The target is the PTS system mannose-specific EIIBCA component from Candidatus Cloacimonadota.

Target sequence: MNRLIEPELVKIVNSFDSKNDCLAYMVGLLAESGCLNKPDRFLAAVKGREEIMSTGIGKGVALPHARDLTVNALKMAVCVIRQPLDFMSVDNLPVQLVFMIAVPQDLNKEYMKILRILAEYLRDNDRRQNLINARDEEELYNEVQHIEETMFNALTI

Starting binder sequence: SVDFDKLPPEEQAIVRKLARKVADFLERSREARERGEGLSPEEDEINEENFVMMPIITIEFIFN

The predicted pose of the binder on its target:
Amino acid sequence: MNRLIEPELVKIVNSFDSKNDCLAYMVGLLAESGCLNKPDRFLAAVKGREEIMSTGIGKGVALPHARDLTVNALKMAVCVIRQPLDFMSVDNLPVQLVFMIAVPQDLNKEYMKILRILAEYLRDNDRRQNLINARDEEELYNEVQHIEETMFNALTI
Amino acid sequence: SVDFDKLPPEEQAIVRKLARKVADFLERSREARERGEGLSPEEDEINEENFVMMPIITIEFIFN
């Protein structure tokens, strides 16, 4: 079964020196999962997308993403950052929750539905805090599975 | 629904900034088409995603 979010894609990191270091780290996670034919190209695409307008959508959440020909499967990496990171977010608040989404070129509509579902899920402060306050990656992964279940239900309808 | 006039000034500023970016993109796109510089369907989808859909998702996220 090809899952959107796998345990190795869910990490807790103490801090990053910069937004770009965070992006590179998370592209590395996706590359290790096998969904990226050319990780350096995907990283450039993510950075290019961020330069258009930050995906730091507010309330400590960022949704970096890119659609590229070299992505062979839809995957999501999740990172909780202990020390909030400047992501040039729209509300000028630092980020602790990063969801990076790798999108195959031909799945644009499914991609936007996923982003909307994720944003709707994360509007709830308790849900954000449950993710941010996860004690370890196992607990974080368990919390993330609730998100994937919600996406599954919405996508099959 | 959310009453824009009731939002704190900083949130109003965020919404205005995002709405401006959408409007500016749509105007530039219209002007380019009038000059015969239309984009491929694929390029149009990427631009709509970046300059229309993401700002809308962001506004909805912040508002609620």

All structures and changes in binding described here are computed predictions, not laboratory measurements.

Q: What happens when the starting binder takes the mutation Phe61 to Met, in its second helix?

A: The variant scores about the same, so the starting sequence remains the working design. Phe61 lies against target Ile57, Gly58, Lys59, Val61, Ala119, Leu122 and Arg123, and the flexible, nonpolar Met reaches all but Ala119. New packing elsewhere, including binder Met53 against target Leu115, may offset that loss.

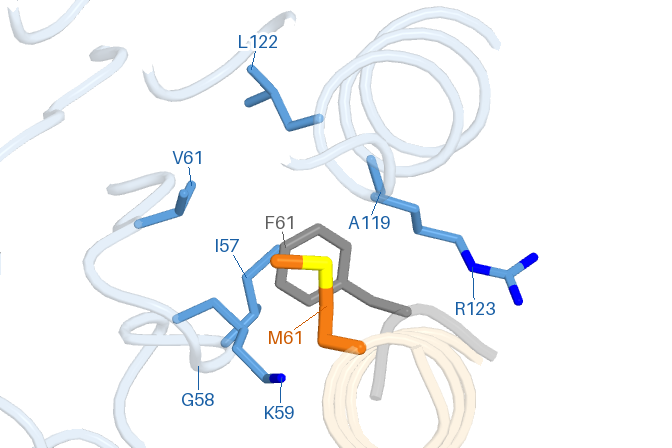
Phe61 to Met, with the old side chain in gray, the new one in orange, and target residues including Ile57, Ala119 and Leu122 in blue. Only one of the repeated predictions is pictured each time, with dashes for its possible hydrogen bonds; the discussion ignores those that don't recur across predictions.

Q: How does Thr58 to Met, a turn earlier in the same helix, fare?

A: Predicted binding is essentially unchanged, and Thr stays. Met keeps the contacts with target Ile57 and Val90 and extends to target Met53, while binder Ile62 also meets Val90. More contact does not necessarily make a better design.

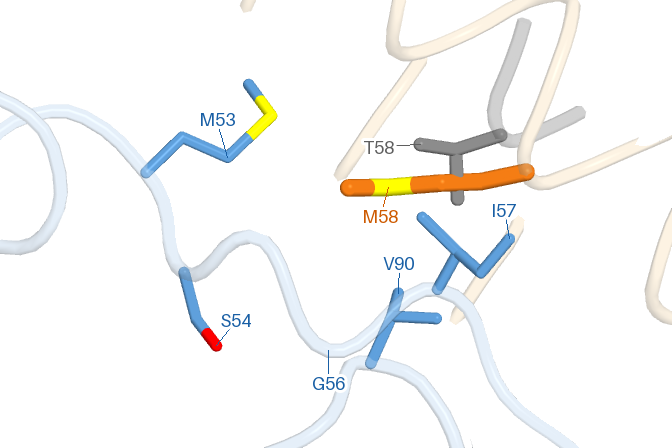
Thr58 to Met, beside target Met53, Ile57 and Val90.

Q: What is the effect of Glu60 to Trp, also in the binder's second helix?

A: The variant is a poorer predicted binder and is set aside. Glu60 only grazes target Arg123, and Trp cannot be placed reliably. An acid may suit the neighborhood of that arginine better than a bulky ring, but the contacts do not settle the cause.

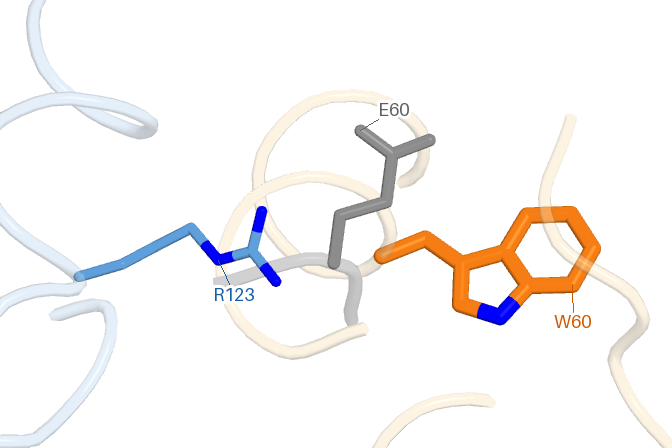
Glu60 to Trp, near target Arg123.

Q: What follows from Glu45 to Asp, early in the second helix?

A: The modelled interface holds level, so Glu is retained. Glu45 forms a salt bridge with target Arg67, whereas the shorter Asp pairs with target Lys109. The exchange of charged partners appears to be an even trade.

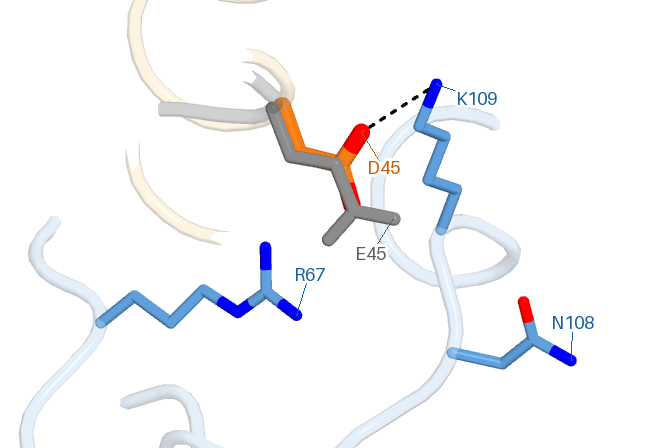
Glu45 to Asp, with target Arg67, Asn108 and Lys109.

Q: How does Asn64 to Arg, in the loop that ends the binder, compare?

A: It scores about level with the working design and is not adopted. Both side chains touch target Arg123, but Arg brings a like charge close to it. Elsewhere, binder Asn50 loses its hydrogen bond to target Arg49, and binder Phe51 gains contact with target Met53, with little net effect.

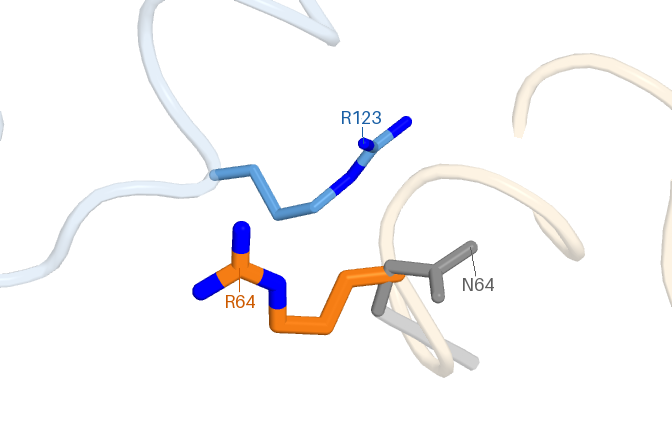
Asn64 to Arg, next to target Arg123.

Q: What does Met54 to Glu do in the middle of the second helix?

A: The variant is predicted to bind far more tightly and becomes the working design. Met merely rests against target His65. Glu forms a salt bridge with target Arg49 and hydrogen bonds with His65 and Tyr111, suggesting that a carboxylate satisfies polar groups that Met could not.

The effects spread: binder Glu43 now engages target Arg67 and Gln105, and binder Phe25 meets target Ile52, although some packing against target Val90, Asp91 and Tyr111 is lost.

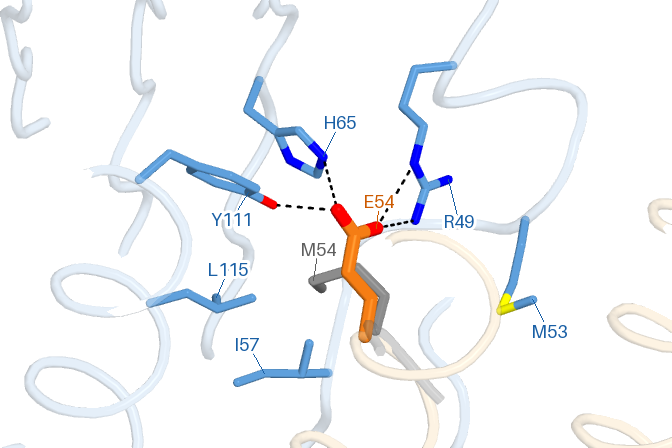
Met54 to Glu, among target Arg49, His65 and Tyr111.

Q: What comes of Asn50 to Ser, a turn earlier in that helix?

A: The modelled interface deteriorates sharply, so Asn stays. In the working design, Asn50 hydrogen bonds to target Asn108, and Ser does too. The longer amide may offer better geometry, but the contacts alone do not explain so large a drop.

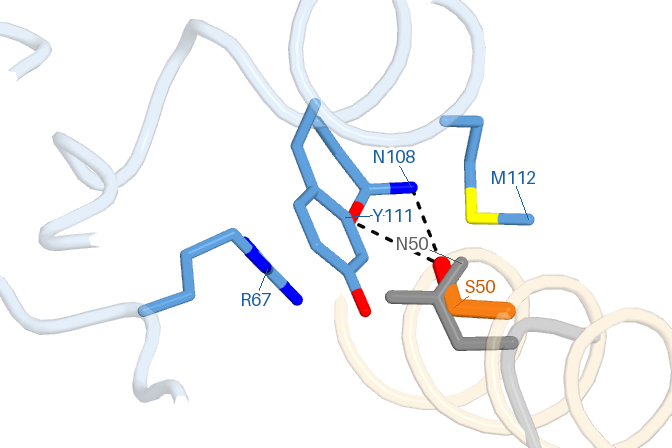
Asn50 to Ser, with target Arg67, Asn108, Tyr111 and Met112.

Q: How does the binder respond to Met53 to Leu in its second helix?

A: The variant scores far below the working design and is dropped. Either residue lies against target Met112, and some packing is even gained elsewhere. Branched Leu may fit less well than flexible Met, though no lost contact confirms this.

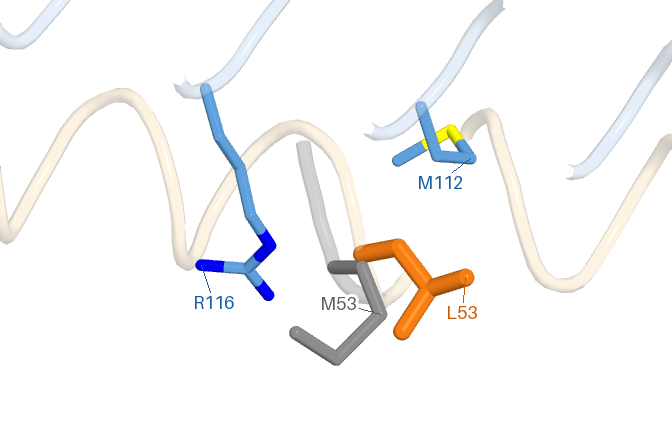
Binder Met53 to Leu, beside target Met112 and Arg116.

Q: What about Val22 to Leu, in the binder's first helix?

A: It is predicted to bind much more weakly, and Val is kept. Both side chains only brush target Met53, so the interface offers no clear explanation. One possibility is that the larger Leu disturbs the binder's own packing.

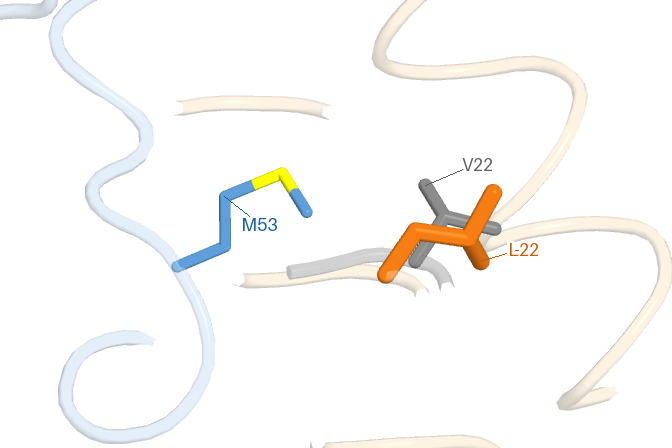
Val22 to Leu, near target Met53.

Q: Back in the second helix, what is the result of binder Met53 to Asp?

A: The mutation is predicted to destabilize the complex greatly and is rejected. Met sits against target Met112, while the placement of Asp is uncertain. A short, charged group is plausibly a poor partner for that nonpolar side chain, and the Leu result suggests that shape matters as well.

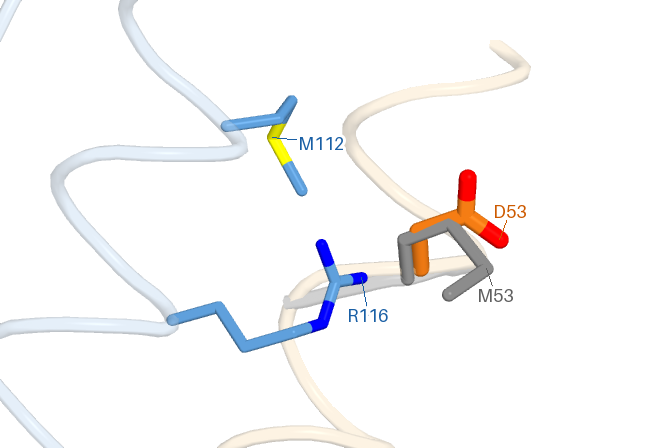
Binder Met53 to Asp, with target Met112 and Arg116.

Q: How does Ile62 to Leu, near the end of the second helix, turn out?

A: The modelled interface improves, and Leu62 joins Glu54 in the working design. Ile touches target Asp91, whereas Leu settles against the target loop at Gly58 and Lys59. Moving the branch point outward seems to suit this loop, even though binder Thr58 loses contact with target Val90. Leu also generally favors a helix more than Ile does.

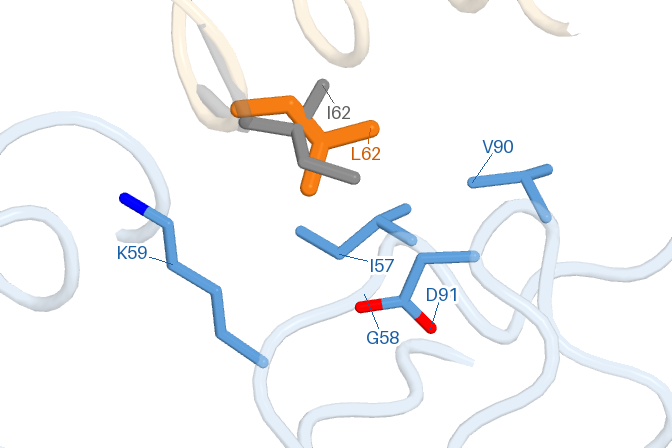
Ile62 to Leu, with target Gly58, Lys59, Val90 and Asp91.

Q: What happens with Glu43 to Asp, toward the start of that helix?

A: Predicted binding barely moves, and Glu remains. Asp preserves both the salt bridge to target Arg67 and the hydrogen bond to target Gln105, so this site appears to accept an acid of either length.

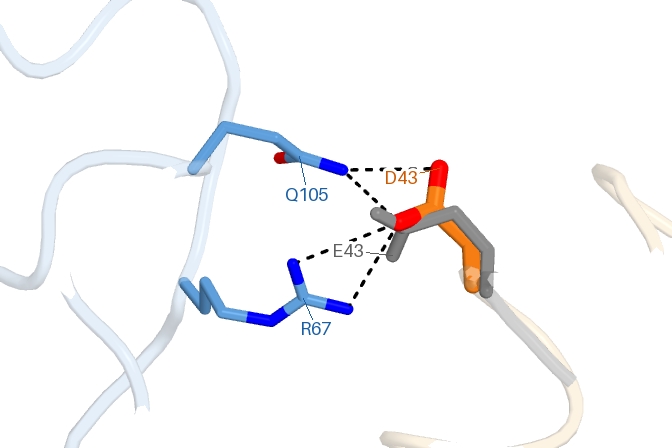
Glu43 to Asp, beside target Arg67 and Gln105.

Q: What is the outcome of Ile14 to Tyr, in the first helix?

A: The variant is a much poorer predicted binder and is discarded. Ile14 nestles against target Val90 and Asp91, but the prediction gives Tyr no dependable position. Its large ring may be hard to accommodate beside that loop, although this is conjecture.

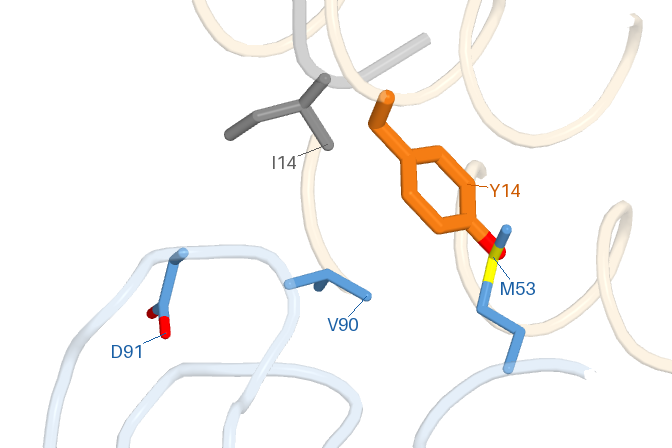
Ile14 to Tyr, near target Met53, Val90 and Asp91.

Q: How does Ile46 to Ser, in the second helix, affect the design?

A: The variant is predicted to bind more weakly, so Ile stays. Ile packs against target Arg67 and Asn108. Ser hydrogen bonds to both instead, but the salt bridge from binder Glu43 to Arg67 disappears. The new bonds apparently do not repay the lost packing and charge pairing.

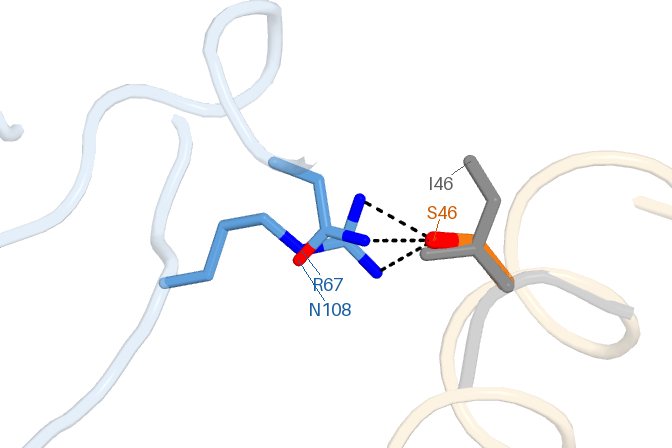
Ile46 to Ser, with target Arg67 and Asn108.

Q: What does Glu54 to Asp do, midway along the second helix?

A: It scores far below the working design, which keeps Glu. Asp retains the salt bridge with target Arg49 and the hydrogen bond with His65, but misses Tyr111. Binder Ile46 and Asn50 also let go of target Asn108, and binder Phe61 loses a backbone hydrogen bond to target Lys59. A new salt bridge from binder Glu60 to target Arg116 does not rescue it. Unlike position 43, this site seems to need reach as well as charge.

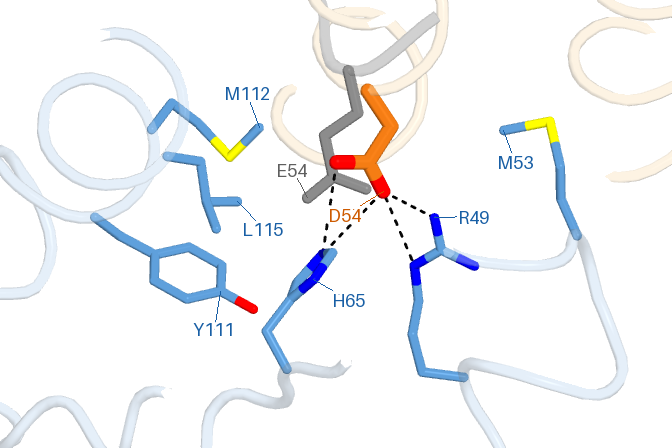
Glu54 to Asp, among target Arg49, His65 and Tyr111.

Q: How does Phe51 to Ile, in the same helix, compare?

A: The mutation is predicted to stabilize the complex and is carried forward. Phe contacts target Arg49, Ile52 and Met53, while Ile keeps only Arg49 and Ile52. The smaller side chain may sit more comfortably against this target helix, though no new contact accounts for the gain.

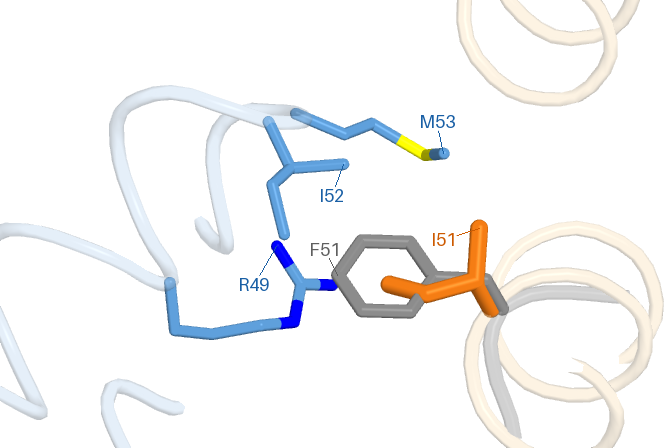
Phe51 to Ile, beside target Arg49, Ile52 and Met53.

Q: What follows from Phe25 to Arg, in the first helix?

A: The modelled interface deteriorates severely, and Phe is retained. Arg still touches target Ile52, as Phe does, but places a positive charge near target Arg49. Binder Ile51 loses its packing against Arg49 and Ile52, and binder Ile46 parts from target Arg67. Charge repulsion probably unsettles the region.

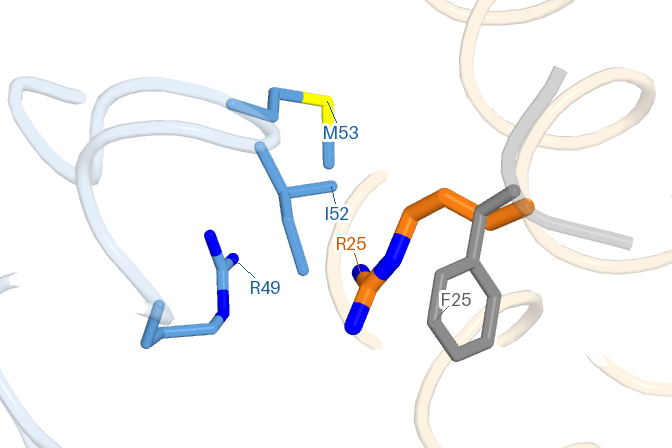
Phe25 to Arg, with target Arg49, Ile52 and Met53.

Q: What is the effect of Phe61 to Ile, late in the second helix?

A: The variant is a poorer predicted binder and is not kept. Ile holds on to target Ala119 and Arg123 but gives up Ile57, Gly58, Lys59, Val61 and Leu122, along with the backbone hydrogen bond to Lys59. Since Met covers most of this pocket and is tolerated in the starting design, reach seems to matter more than an aromatic ring.

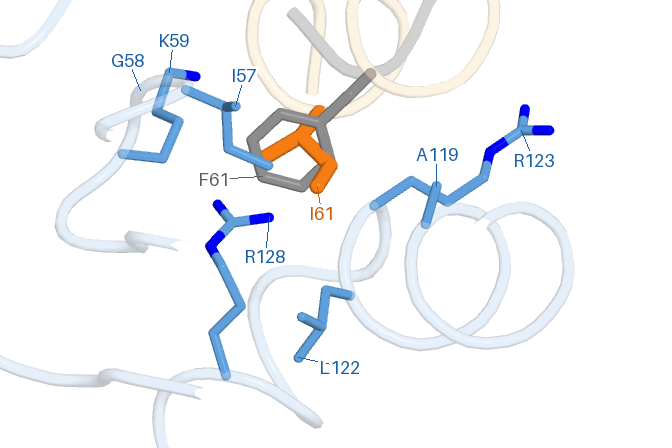
Phe61 to Ile, with target Ile57, Lys59, Ala119, Leu122 and Arg123.

Q: How does Thr58 to Gln, in the second helix, fare?

A: It scores about the same, and Thr stays. Gln keeps the packing against target Ile57 and adds a hydrogen bond to its backbone, while binder Leu62 gains a backbone hydrogen bond to target Lys59. As with Met at position 58, the extra contacts bring no clear predicted benefit.

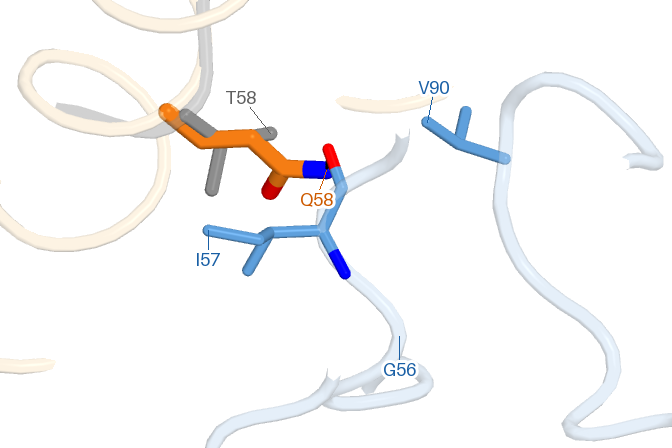
Thr58 to Gln, near target Gly56, Ile57 and Val90.

The best design in the series combines Met54 to Glu, Ile62 to Leu and Phe51 to Ile. It is predicted to bind far more tightly than the starting binder, and its interface is modelled with confidence.

Final binder sequence: SVDFDKLPPEEQAIVRKLARKVADFLERSREARERGEGLSPEEDEINEENIVMEPIITIEFLFN

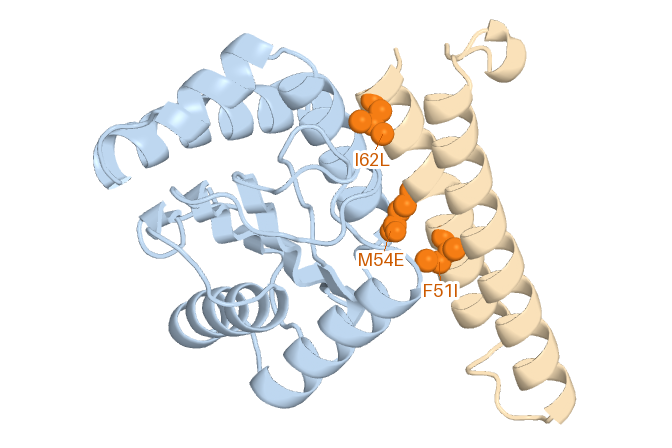
The final complex, with the target in pale blue, the binder in pale orange and the side chains that differ from the start as orange spheres.

Against this target, the predictions favor a binder whose second helix supplies both a polar anchor and a nonpolar one. Position 54 calls for Glu, an acid long enough to engage target Arg49, His65 and Tyr111 together. Position 61 calls for a large nonpolar side chain, Phe or possibly Met, that spans from the target loop around Gly58 to the helix bearing Leu122 and Arg123.

Around these anchors, the favored binder residues are Leu62 against target Gly58 and Lys59, and Ile51 and Phe25 against target Ile52. Either acid at position 43, together with Ile46 and Asn50, serves the target patch formed by Arg67, Gln105 and Asn108. Binder positions 45, 58 and 64 tolerate the substitutions tried.

The predictions argue against a positive charge near target Arg49, against shortening binder residues 46, 50 or 54, and against bulky rings at 14 or 60, though the structural reasons at those last two sites are uncertain. They also favor leaving binder Val22 and Met53 alone, since even a mild-looking change to Leu at either position carries a large predicted cost.